# Minibinder variants against a Sphingomonadaceae protein phosphatase 2C domain-containing protein

The starting design was a 70-residue minibinder that laid its second and third helices, and the loop between them, against a helical face of the target, a protein phosphatase 2C domain-containing protein from Sphingomonadaceae.

Target sequence: MPDWTWAAASRRGTAHVTTGDGLQDAYRVLTVAGFIIAIACDGAGSTRYGRLGAVIATRVLSRRAAKWVGRHRRLPSPVMMEMWVAEVRLAIFVHADRRGCAMGAFAATLVLAISNGISTLTAHVGDGAVVAQCAGFNEIIALSWPESGQYASTTFFLTDDAVRLRIGIVTDIAVDRVAVLTDGLERLALDFAGKAAHAPFFRSIFGPVASSICVGRNQRLSAQLADFLSSDSVNARTDDDKTLVVAALR

Starting design: MTVEEVIELIHETLPKIEGIAPEVLEYVDDIIKEARSGEDDGGFELDFKDPRTLYLRFKPILEILKKALQ

Predicted structure:
């Protein structure tokens, strides 16, 4: 059964430091039955409960995905993914109802990847990205690209009335490295003009994880990743919350 | 509405959805088991014994299923 090594970190953006707001991103990573399950959600800073919406999404989806791959040893279908997202939306509705507010107060994005290296599923609402390296090759590809509305500032959320869930299933490209990132890293990690992942960026973050003999979370590399995300060089290029999950097949 | 009445409503609705995939039935069974056992529902602070919470949990799922089968 394939094993995964992963590292992950989430850091508050400098814009939130200056306003006194906390981290709005949430993430969860699991390895189950040879699958990596990586989920990152960006809670909308403009909403009172965006962080909680992000936490709810990561908890519901990670639980369902882990149960599915543990039981079936294969990717979920698009219908199953849609039902799990509907469960997220219901959980948010219950929390919003208890607080006397609209679901929109819990606005959050979704970036999700499930992979056993042979097959990969992505599920995506809004911005952020899923990037992978093709197994046995030096090619790095975006499996799921950020989406924005007609105006560049428009973000799509799990809580939108007509949720824009995008699901990708890739069975003809084996991957040995997968990354999940929120929008705070898009300008560093993606070449928007070429609509491509910035390969040198991903090679630099994949290398240490791929070289690790660790199974599961590498604590040292996760701490180093956190230091990188908080560094002056990264903060000079982005002031938003930053979440990065990096996983490699052993 | 009692938990059993909510479950009966679901059982009466699901067989009427032609072409429903077995994995969807499995998912619904998981949710029913969670509601009866009081196990974690994947959300926060839900009252597993409250039939209104159970009904609200299933209602949007049934609506999605109806759309998917149209």
């Amino acid at each position: 059964m394939p094993d995964w090594t992963w590292a992950a970190a989430s850091r508050r953006g400098t814009a939130h430091v200056t306003t006194g707001d906390g981290l709005q991103d949430a993430y969860r990573v699991l390895t189950v039955a040879g699958f990596i399950i990586a989920i990152a959600c960006d809670g909308a800073g403009s909403t009172r409960y965006g962080r909680l919406g992000a936490v709810i999404a990561t908890r519901v989806l990670s639980r369902r995905a882990a149960k599915w791959v543990g039981r079936h040893r294969r990717l979920p279908s698009p219908v199953m993914m849609e039902m799990w997202v509907a469960e997220v939306r219901l959980a948010i509705f219950v929390h919003a109802d208890r607080r006397g507010c609209a679901m929109g107060a819990f606005a959050a994005t979704l970036v999700l990847a499930i992979s056993n290296g042979i097959s990969t599923l992505t599920a995506h609402v809004g911005d952020g990205a899923v990037v992978a390296q093709c197994a046995g090759f030096n090619e790095i590809i975006a499996l799921s690209w950020p989406e924005s509305g007609q105006y560049a500032s428009t973000t799509f959320f799990l809580t939108d009335d007509a949720v824009r869930l995008r699901i990708g299933i890739v069975t003809d490209i084996a991957v040995d490295r997968v990354a999940v990132l929120t929008d705070g890293l898009e300008r560093l990690a993606l070449d928007f003009a070429g609509k491509a992942a910035h390969a040198p960026f991903f090679r630099s973050i994949f290398g240490p994880v791929a070289s690790s003999i660790c199974v599961g979370r590498n604590q040292r590399l996760s701490a180093q990743l956190a230091d990188f995300l908080s560094s002056d060089s990264v903060n000079a290029r982005t002031d938003d919350d930053k979440t990065l999950v990096v996983a490699a097949l052993r | 509405m009692t938990v059993e009445e909510v479950i009966e409503l679901i059982h009466e609705t699901l067989p009427k959805i032609e072409g429903i995939a077995p994995e969807v039935l499995e998912y619904v069974d998981d949710i029913i088991k969670e509601a009866r056992s009081g196990e974690d529902d994947g959300g926060f602070e839900l009252d597993f014994k409250d039939p209104r919470t159970l009904y609200l949990r299933f209602k949007p799922i049934l609506e999605i299923l109806k759309k998917a089968l149209q």

On binder helix 2, Y27 nestled among target R64, M80, M83 and W84, while the acidic E26, D30 and E34 paired with basic target residues. The binder's loop reached target V94 and H95, and helix 3 met target M83, E87 and L90. Every structure and binding effect here came from computation, not experiment.

## 1. E26Y and E34Q

Binder E26 formed a salt bridge with target R71 and a hydrogen bond with H72, while binder E34 paired with target R63, R64 and K67. The variant gave a loss in predicted affinity against the starting design. It could not be placed reliably, so lost charge pairing is only a possible cause.

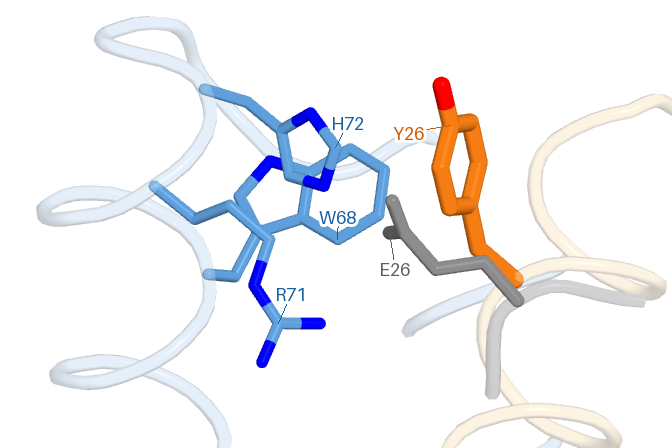
E26Y beside target W68, R71 and H72, with the old side chain gray, the new one orange and target residues blue. In every panel, a dashed line is a polar contact in that particular model; only those that persist from model to model count as bonds in the text.

## 2. V24R and L56F

Binder V24 rested on target M83, and binder L56 grazed target L90. The predicted effect was inconsequential, and the starting design remained the current lead. The arginine kept the methionine contact and the phenylalanine reached target F93 and V94, but binder D30 lost its salt bridge to target K67, perhaps offsetting the added packing.

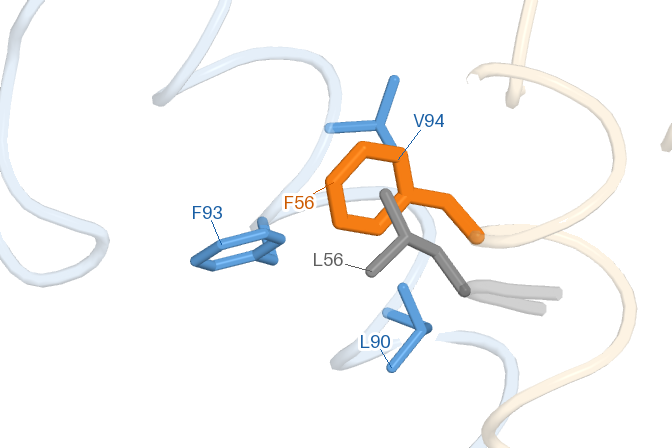
L56F with target L90, F93 and V94.

## 3. E39S and R57H

Binder E39, in the loop, had no steady partner. Binder R57, on helix 3, paired with target E87 and touched L90, but lay near the target's positive R64. After both substitutions, the binder showed a large gain in predicted affinity and became the current lead.

The histidine packed against target A86, E87 and L90, while the serine only brushed target R63. Binder E45, L46 and F48 also gained contacts. Relief of charge repulsion plausibly helped, though neither substitution was tested alone.

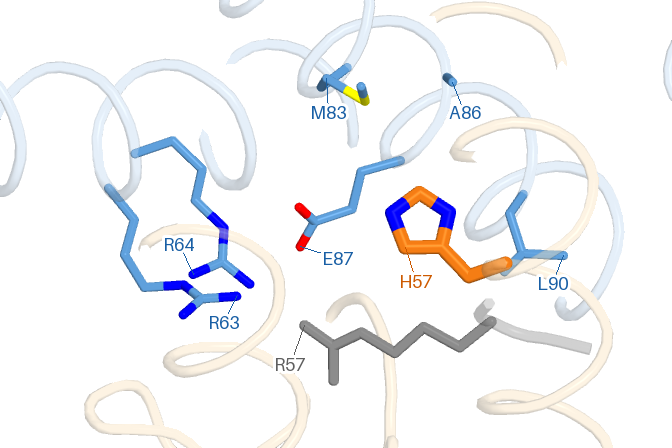
R57H with target R64, A86, E87 and L90.

## 4. E26P, L46I and I64L

Binder E26 held target R71 and H72, binder L46 sat against target L90, A91 and V94, and binder I64 met target E82 and M83. With these substitutions, modelled binding appeared greatly diminished relative to the current lead. Positions 26 and 64 lost their contacts, and the isoleucine missed target V94. Proline may also have distorted helix 2.

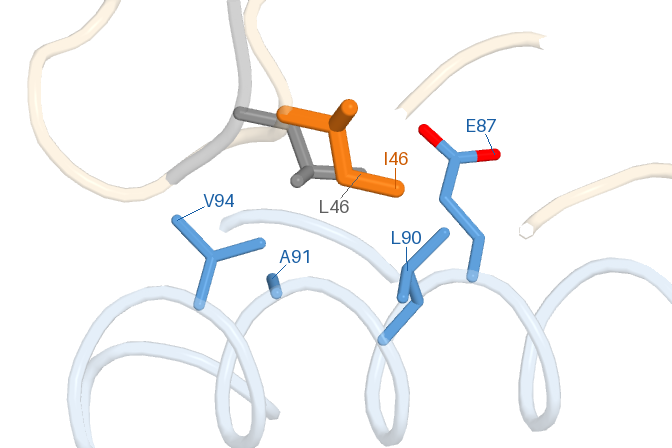
L46I with target L90, A91 and V94.

## 5. S39Y and F48K

In the binder's loop, S39 skimmed target R63 and F48 leaned on target E87. Where both were replaced, predicted affinity fell far below the current lead's. The tyrosine hydrogen-bonded to target R63, but the lysine sat near target R63 and R64, where repulsion probably outweighed that bond.

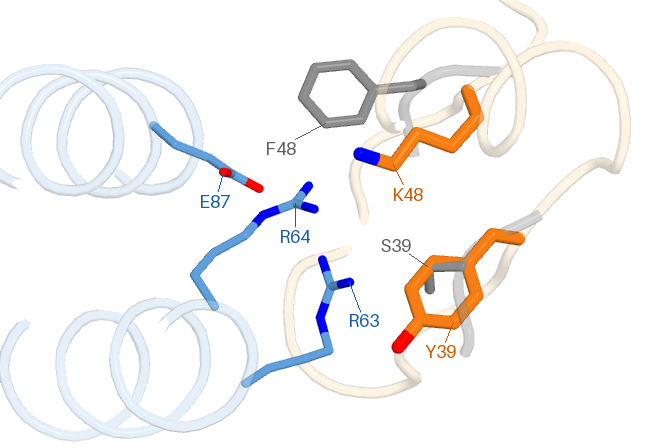
F48K and S39Y with target R63, R64 and E87.

## 6. R52E and I64K

On binder helix 3, R52 lightly touched target D97, and I64 packed against target E82 and M83. This variant brought a large loss in predicted affinity. The glutamate found no steady partner, and the lysine paired with target E82 but left M83, suggesting that a salt bridge was a poor exchange for nonpolar packing.

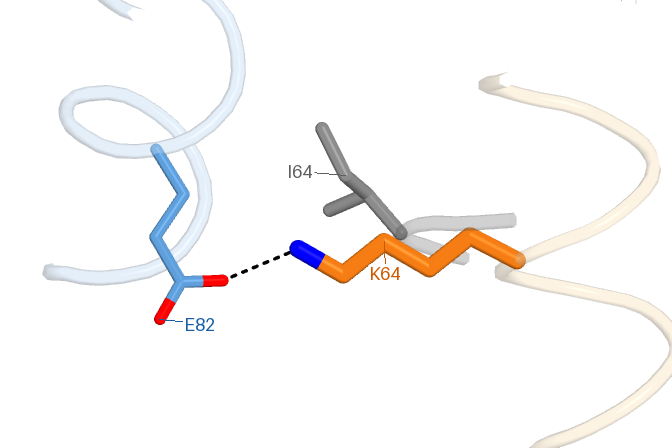
I64K near target E82, with the old binder laid onto the new pose.

## 7. E23A and E26N

Binder E23 touched target W68 and M80 and made polar links to R74 and S77; binder E26 engaged target R71 and H72. The computed verdict was detrimental. The alanine retained only target W68, and the asparagine scarcely reached its partners. The shorter, neutral side chains gave up salt bridges, a likely source of the loss.

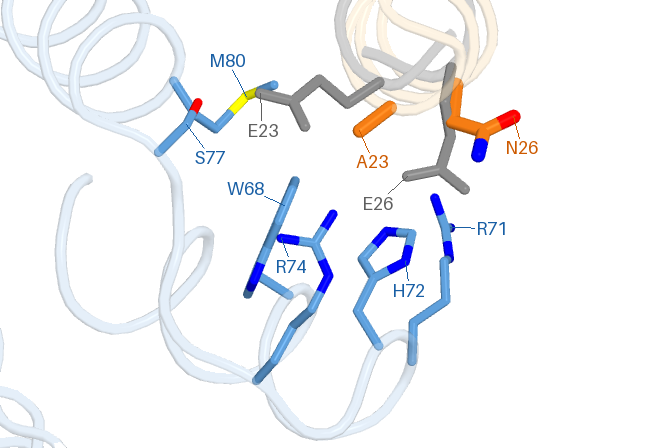
E23A and E26N with target W68, R71, H72, R74, S77 and M80.

## 8. D30P and L56Q

Binder D30 bridged target K67 and R71, and binder L56 lay on target L90. After the substitutions, the binder showed a large loss in predicted affinity relative to the current lead. No dependable pose emerged, but proline removes both the charge and a backbone hydrogen-bond donor, which could have disrupted helix 2.

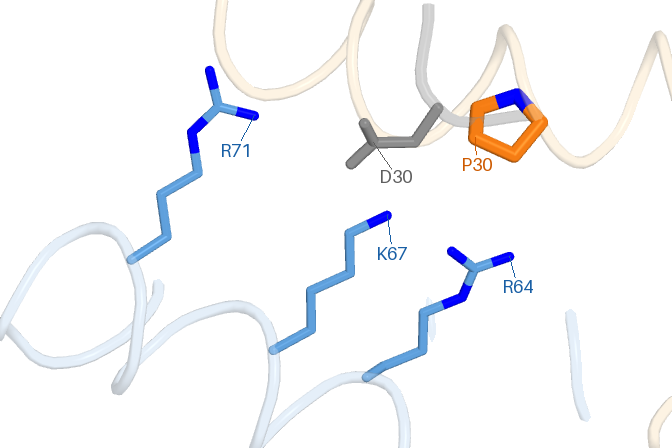
D30P with target R64, K67 and R71.

## 9. L46F and L56S

Both binder leucines touched target L90, with L46 also meeting target A91 and V94. In the presence of this pair, modelled binding appeared much diminished. The phenylalanine lost target L90, the serine hardly reached it, and binder E45, F48 and H57 shed contacts. The bulkier ring may have displaced the loop.

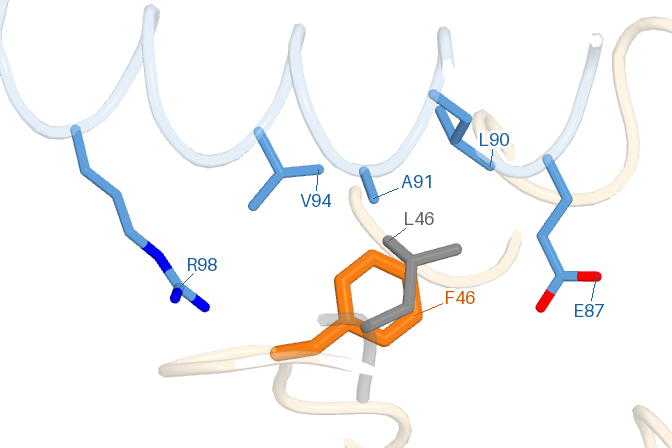
L46F with target E87, L90, A91 and V94.

## 10. F44V and L46V

Binder F44 rested on target R59, and binder L46 on target L90, A91 and V94. Where both became valine, predicted affinity slipped. Position 44 merely grazed target R63, and position 46 lost target V94. The valines were probably too short, despite new packing elsewhere on target L90 and F93.

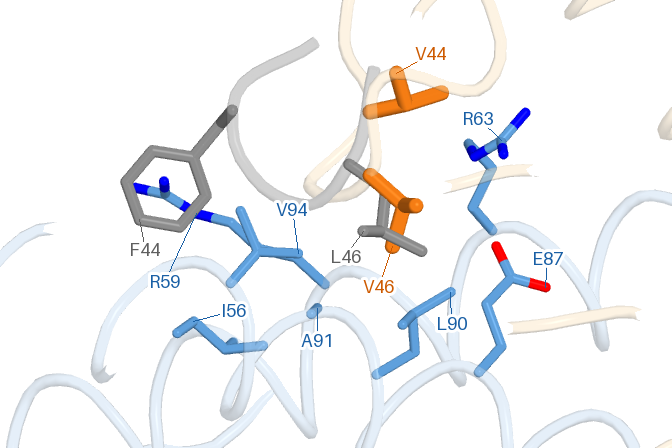
L46V and F44V with target R59, R63, L90, A91 and V94.

## 11. L46F and H57M

Binder L46 covered target L90, A91 and V94, next to binder H57 on target A86, E87 and L90. The variant produced a large loss in predicted affinity. The phenylalanine added target E87, binder F48 lost that contact, and the methionine missed target A86. Both variants containing L46F fared badly, suggesting crowding by the ring.

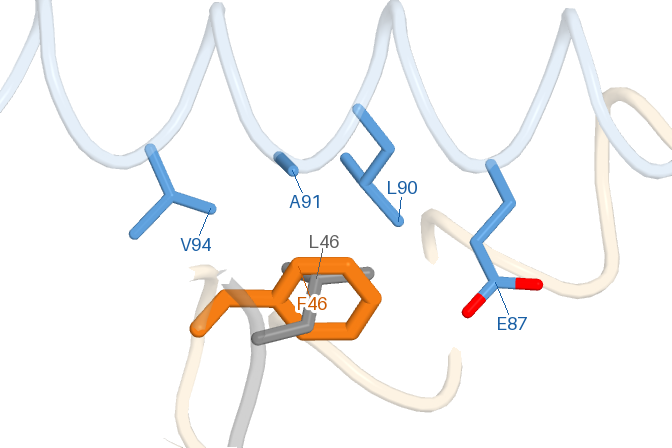
L46F with target E87, L90, A91 and V94.

## 12. E23D, D30A and E45F

Binder E23 contacted target W68, R74, S77 and M80, and binder D30 paired with target K67 and R71. Binder E45 touched target V60, its backbone bonding to target H95. The combination was predicted to be detrimental.

The phenylalanine spread over target V55, I56 and R59, but the aspartate lost target S77 and M80, and the alanine made no steady contact. These helix 2 losses may have outweighed the loop's gains, including new salt bridges from binder D40.

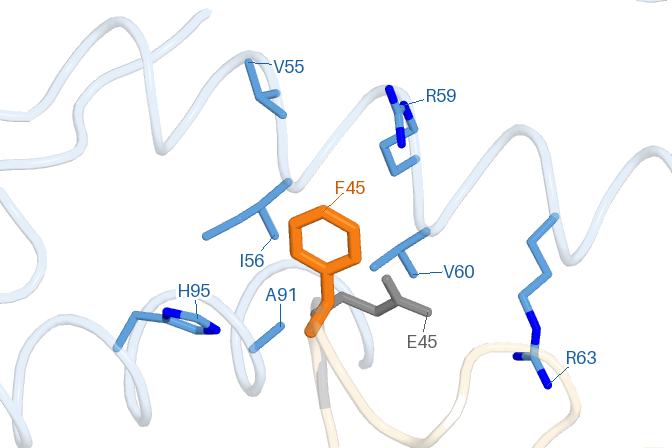
E45F with target V55, I56, R59, V60 and H95.

## 13. T13A and T53I

Binder T13, on helix 1, had no steady target contact, and T53, on helix 3, brushed target L90 and V94. After the substitutions, predicted affinity was lower than the current lead's. The alanine remained off the interface, the isoleucine settled on target V94, and binder H57 lost target A86. These contacts did not clearly explain the result.

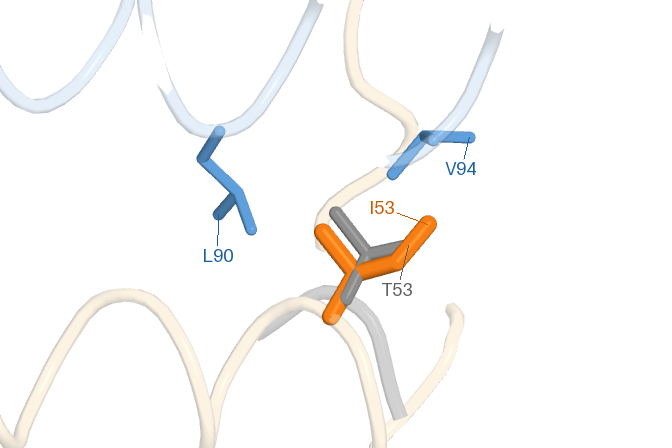
T53I with target L90 and V94.

## 14. K49R and H57M

Binder K49, in the loop, lacked a steady partner, while binder H57 lay against target A86, E87 and L90. With both substitutions present, modelled binding appeared enhanced, and this variant became the current lead. Neither position changed partners, leaving the gain unexplained, although flexible methionine may have fitted more closely with binder L46 retained.

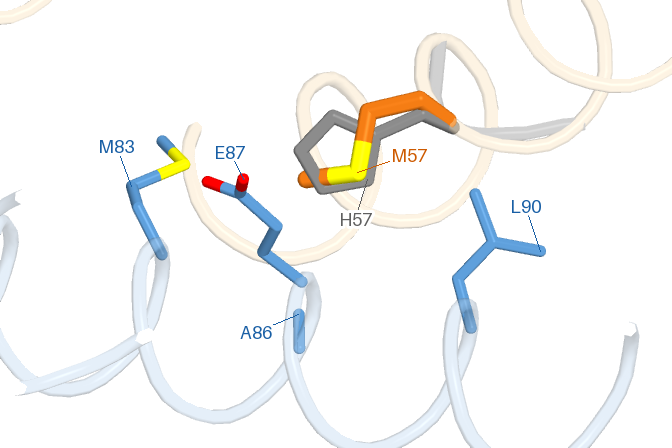
H57M with target M83, A86, E87 and L90.

## 15. E23Y, S37Y and E45L

Binder E23 engaged target W68, R74, S77 and M80, binder S37 had no steady contact, and binder E45 now lay across target I56, R59 and V60. Where all three were replaced, predicted affinity climbed, making this the current lead.

Binder Y23 gave up the salt bridge to target R74 but packed against W68, S77 and M80, keeping the S77 hydrogen bond. Binder Y37 found no partner, and L45 kept the glutamate's contacts. Leucine and tyrosine may better suit these partly nonpolar patches, though their contributions were not separated.

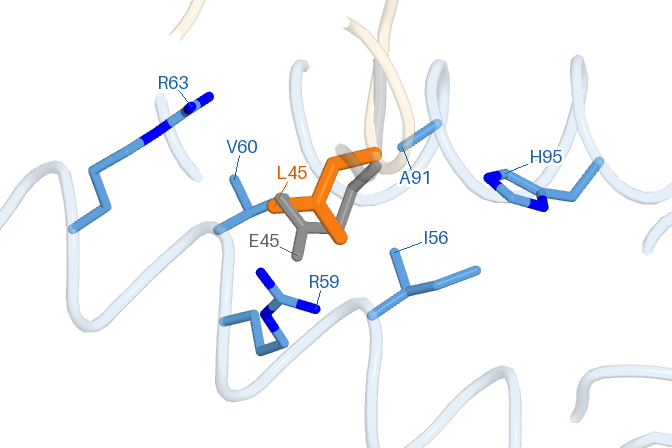
E45L with target I56, R59, V60 and H95.

## 16. L46M and M57Y

Binder L46 touched target L90, A91 and V94, and binder M57 touched target A86, E87 and L90. The variant lost predicted affinity against the current lead. The new methionine traded target V94 for E87, and the tyrosine lost target A86. Binder L56 and P60 also lost packing, suggesting that helix 3 sat less snugly.

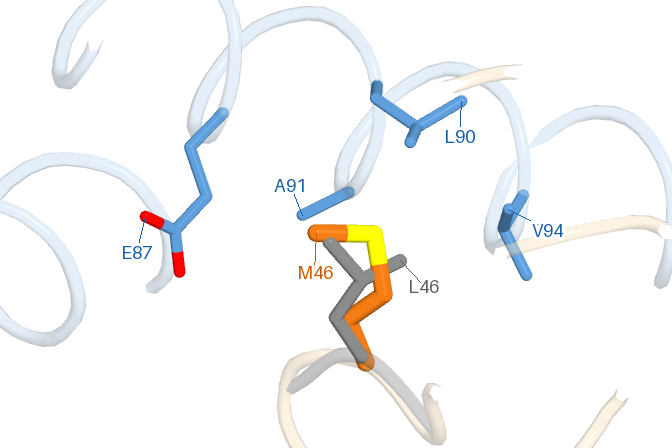
L46M with target E87, L90, A91 and V94.

## 17. I31D, F48Y and T53F

These binder residues made only glancing contacts: I31 with target R64, F48 with target R64 and E87, and T53 with target L90 and V94. The computed verdict was strongly detrimental. The pose was too uncertain to interpret, though replacing a nonpolar helix residue with aspartate may have destabilized the binder's fold.

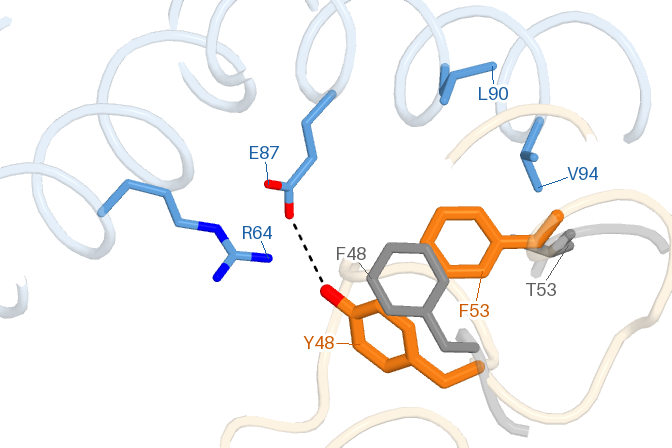
T53F and F48Y with target R64, E87, L90 and V94.

## The final design and what the target favors

Variant 15 was the best overall, carrying E23Y, S37Y, E39S, E45L, K49R and R57M. Its predicted binding was far better than the starting design's, and its interface was modelled with confidence.

Final design: MTVEEVIELIHETLPKIEGIAPYVLEYVDDIIKEARYGSDDGGFLLDFRDPRTLYLMFKPILEILKKALQ

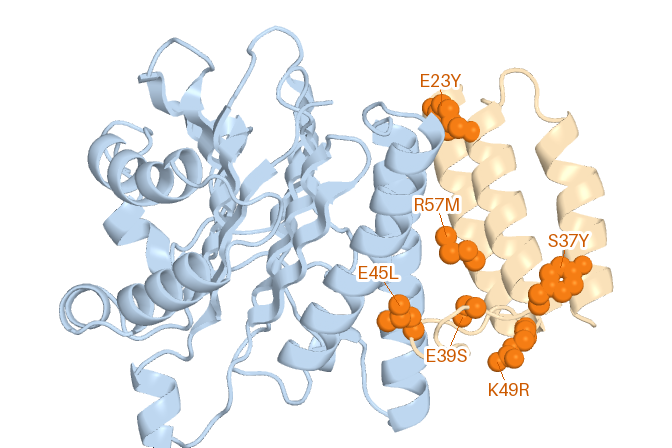
The final complex, with the target pale blue, the binder pale orange and side chains that differ from the start as orange spheres.

On binder helix 2, the predictions favored acids at 26, 30 and 34, facing target R63, R64, K67 and R71. Beside them, binder Y23, V24 and the never-varied Y27 covered the patch around target W68, M80 and M83.

In the binder's loop, they favored leucine at 45 against target I56 and V60, with backbone hydrogen bonds from 44 and 45 to target H95. Leucine also suited position 46, against target L90, A91 and V94: every variant replacing it ranked lower, though each carried other substitutions.

On binder helix 3, they favored an uncharged side chain at 57 that reached target A86, with methionine in the best design, and nonpolar residues at 56, 61, 64 and 65 against target L90 or M83. With the caution that substitutions always came in groups, the predictions argued against positive charge near target R63 and R64, lysine at binder position 64, proline in helix 2, and removing the acids at 26, 30 and 34.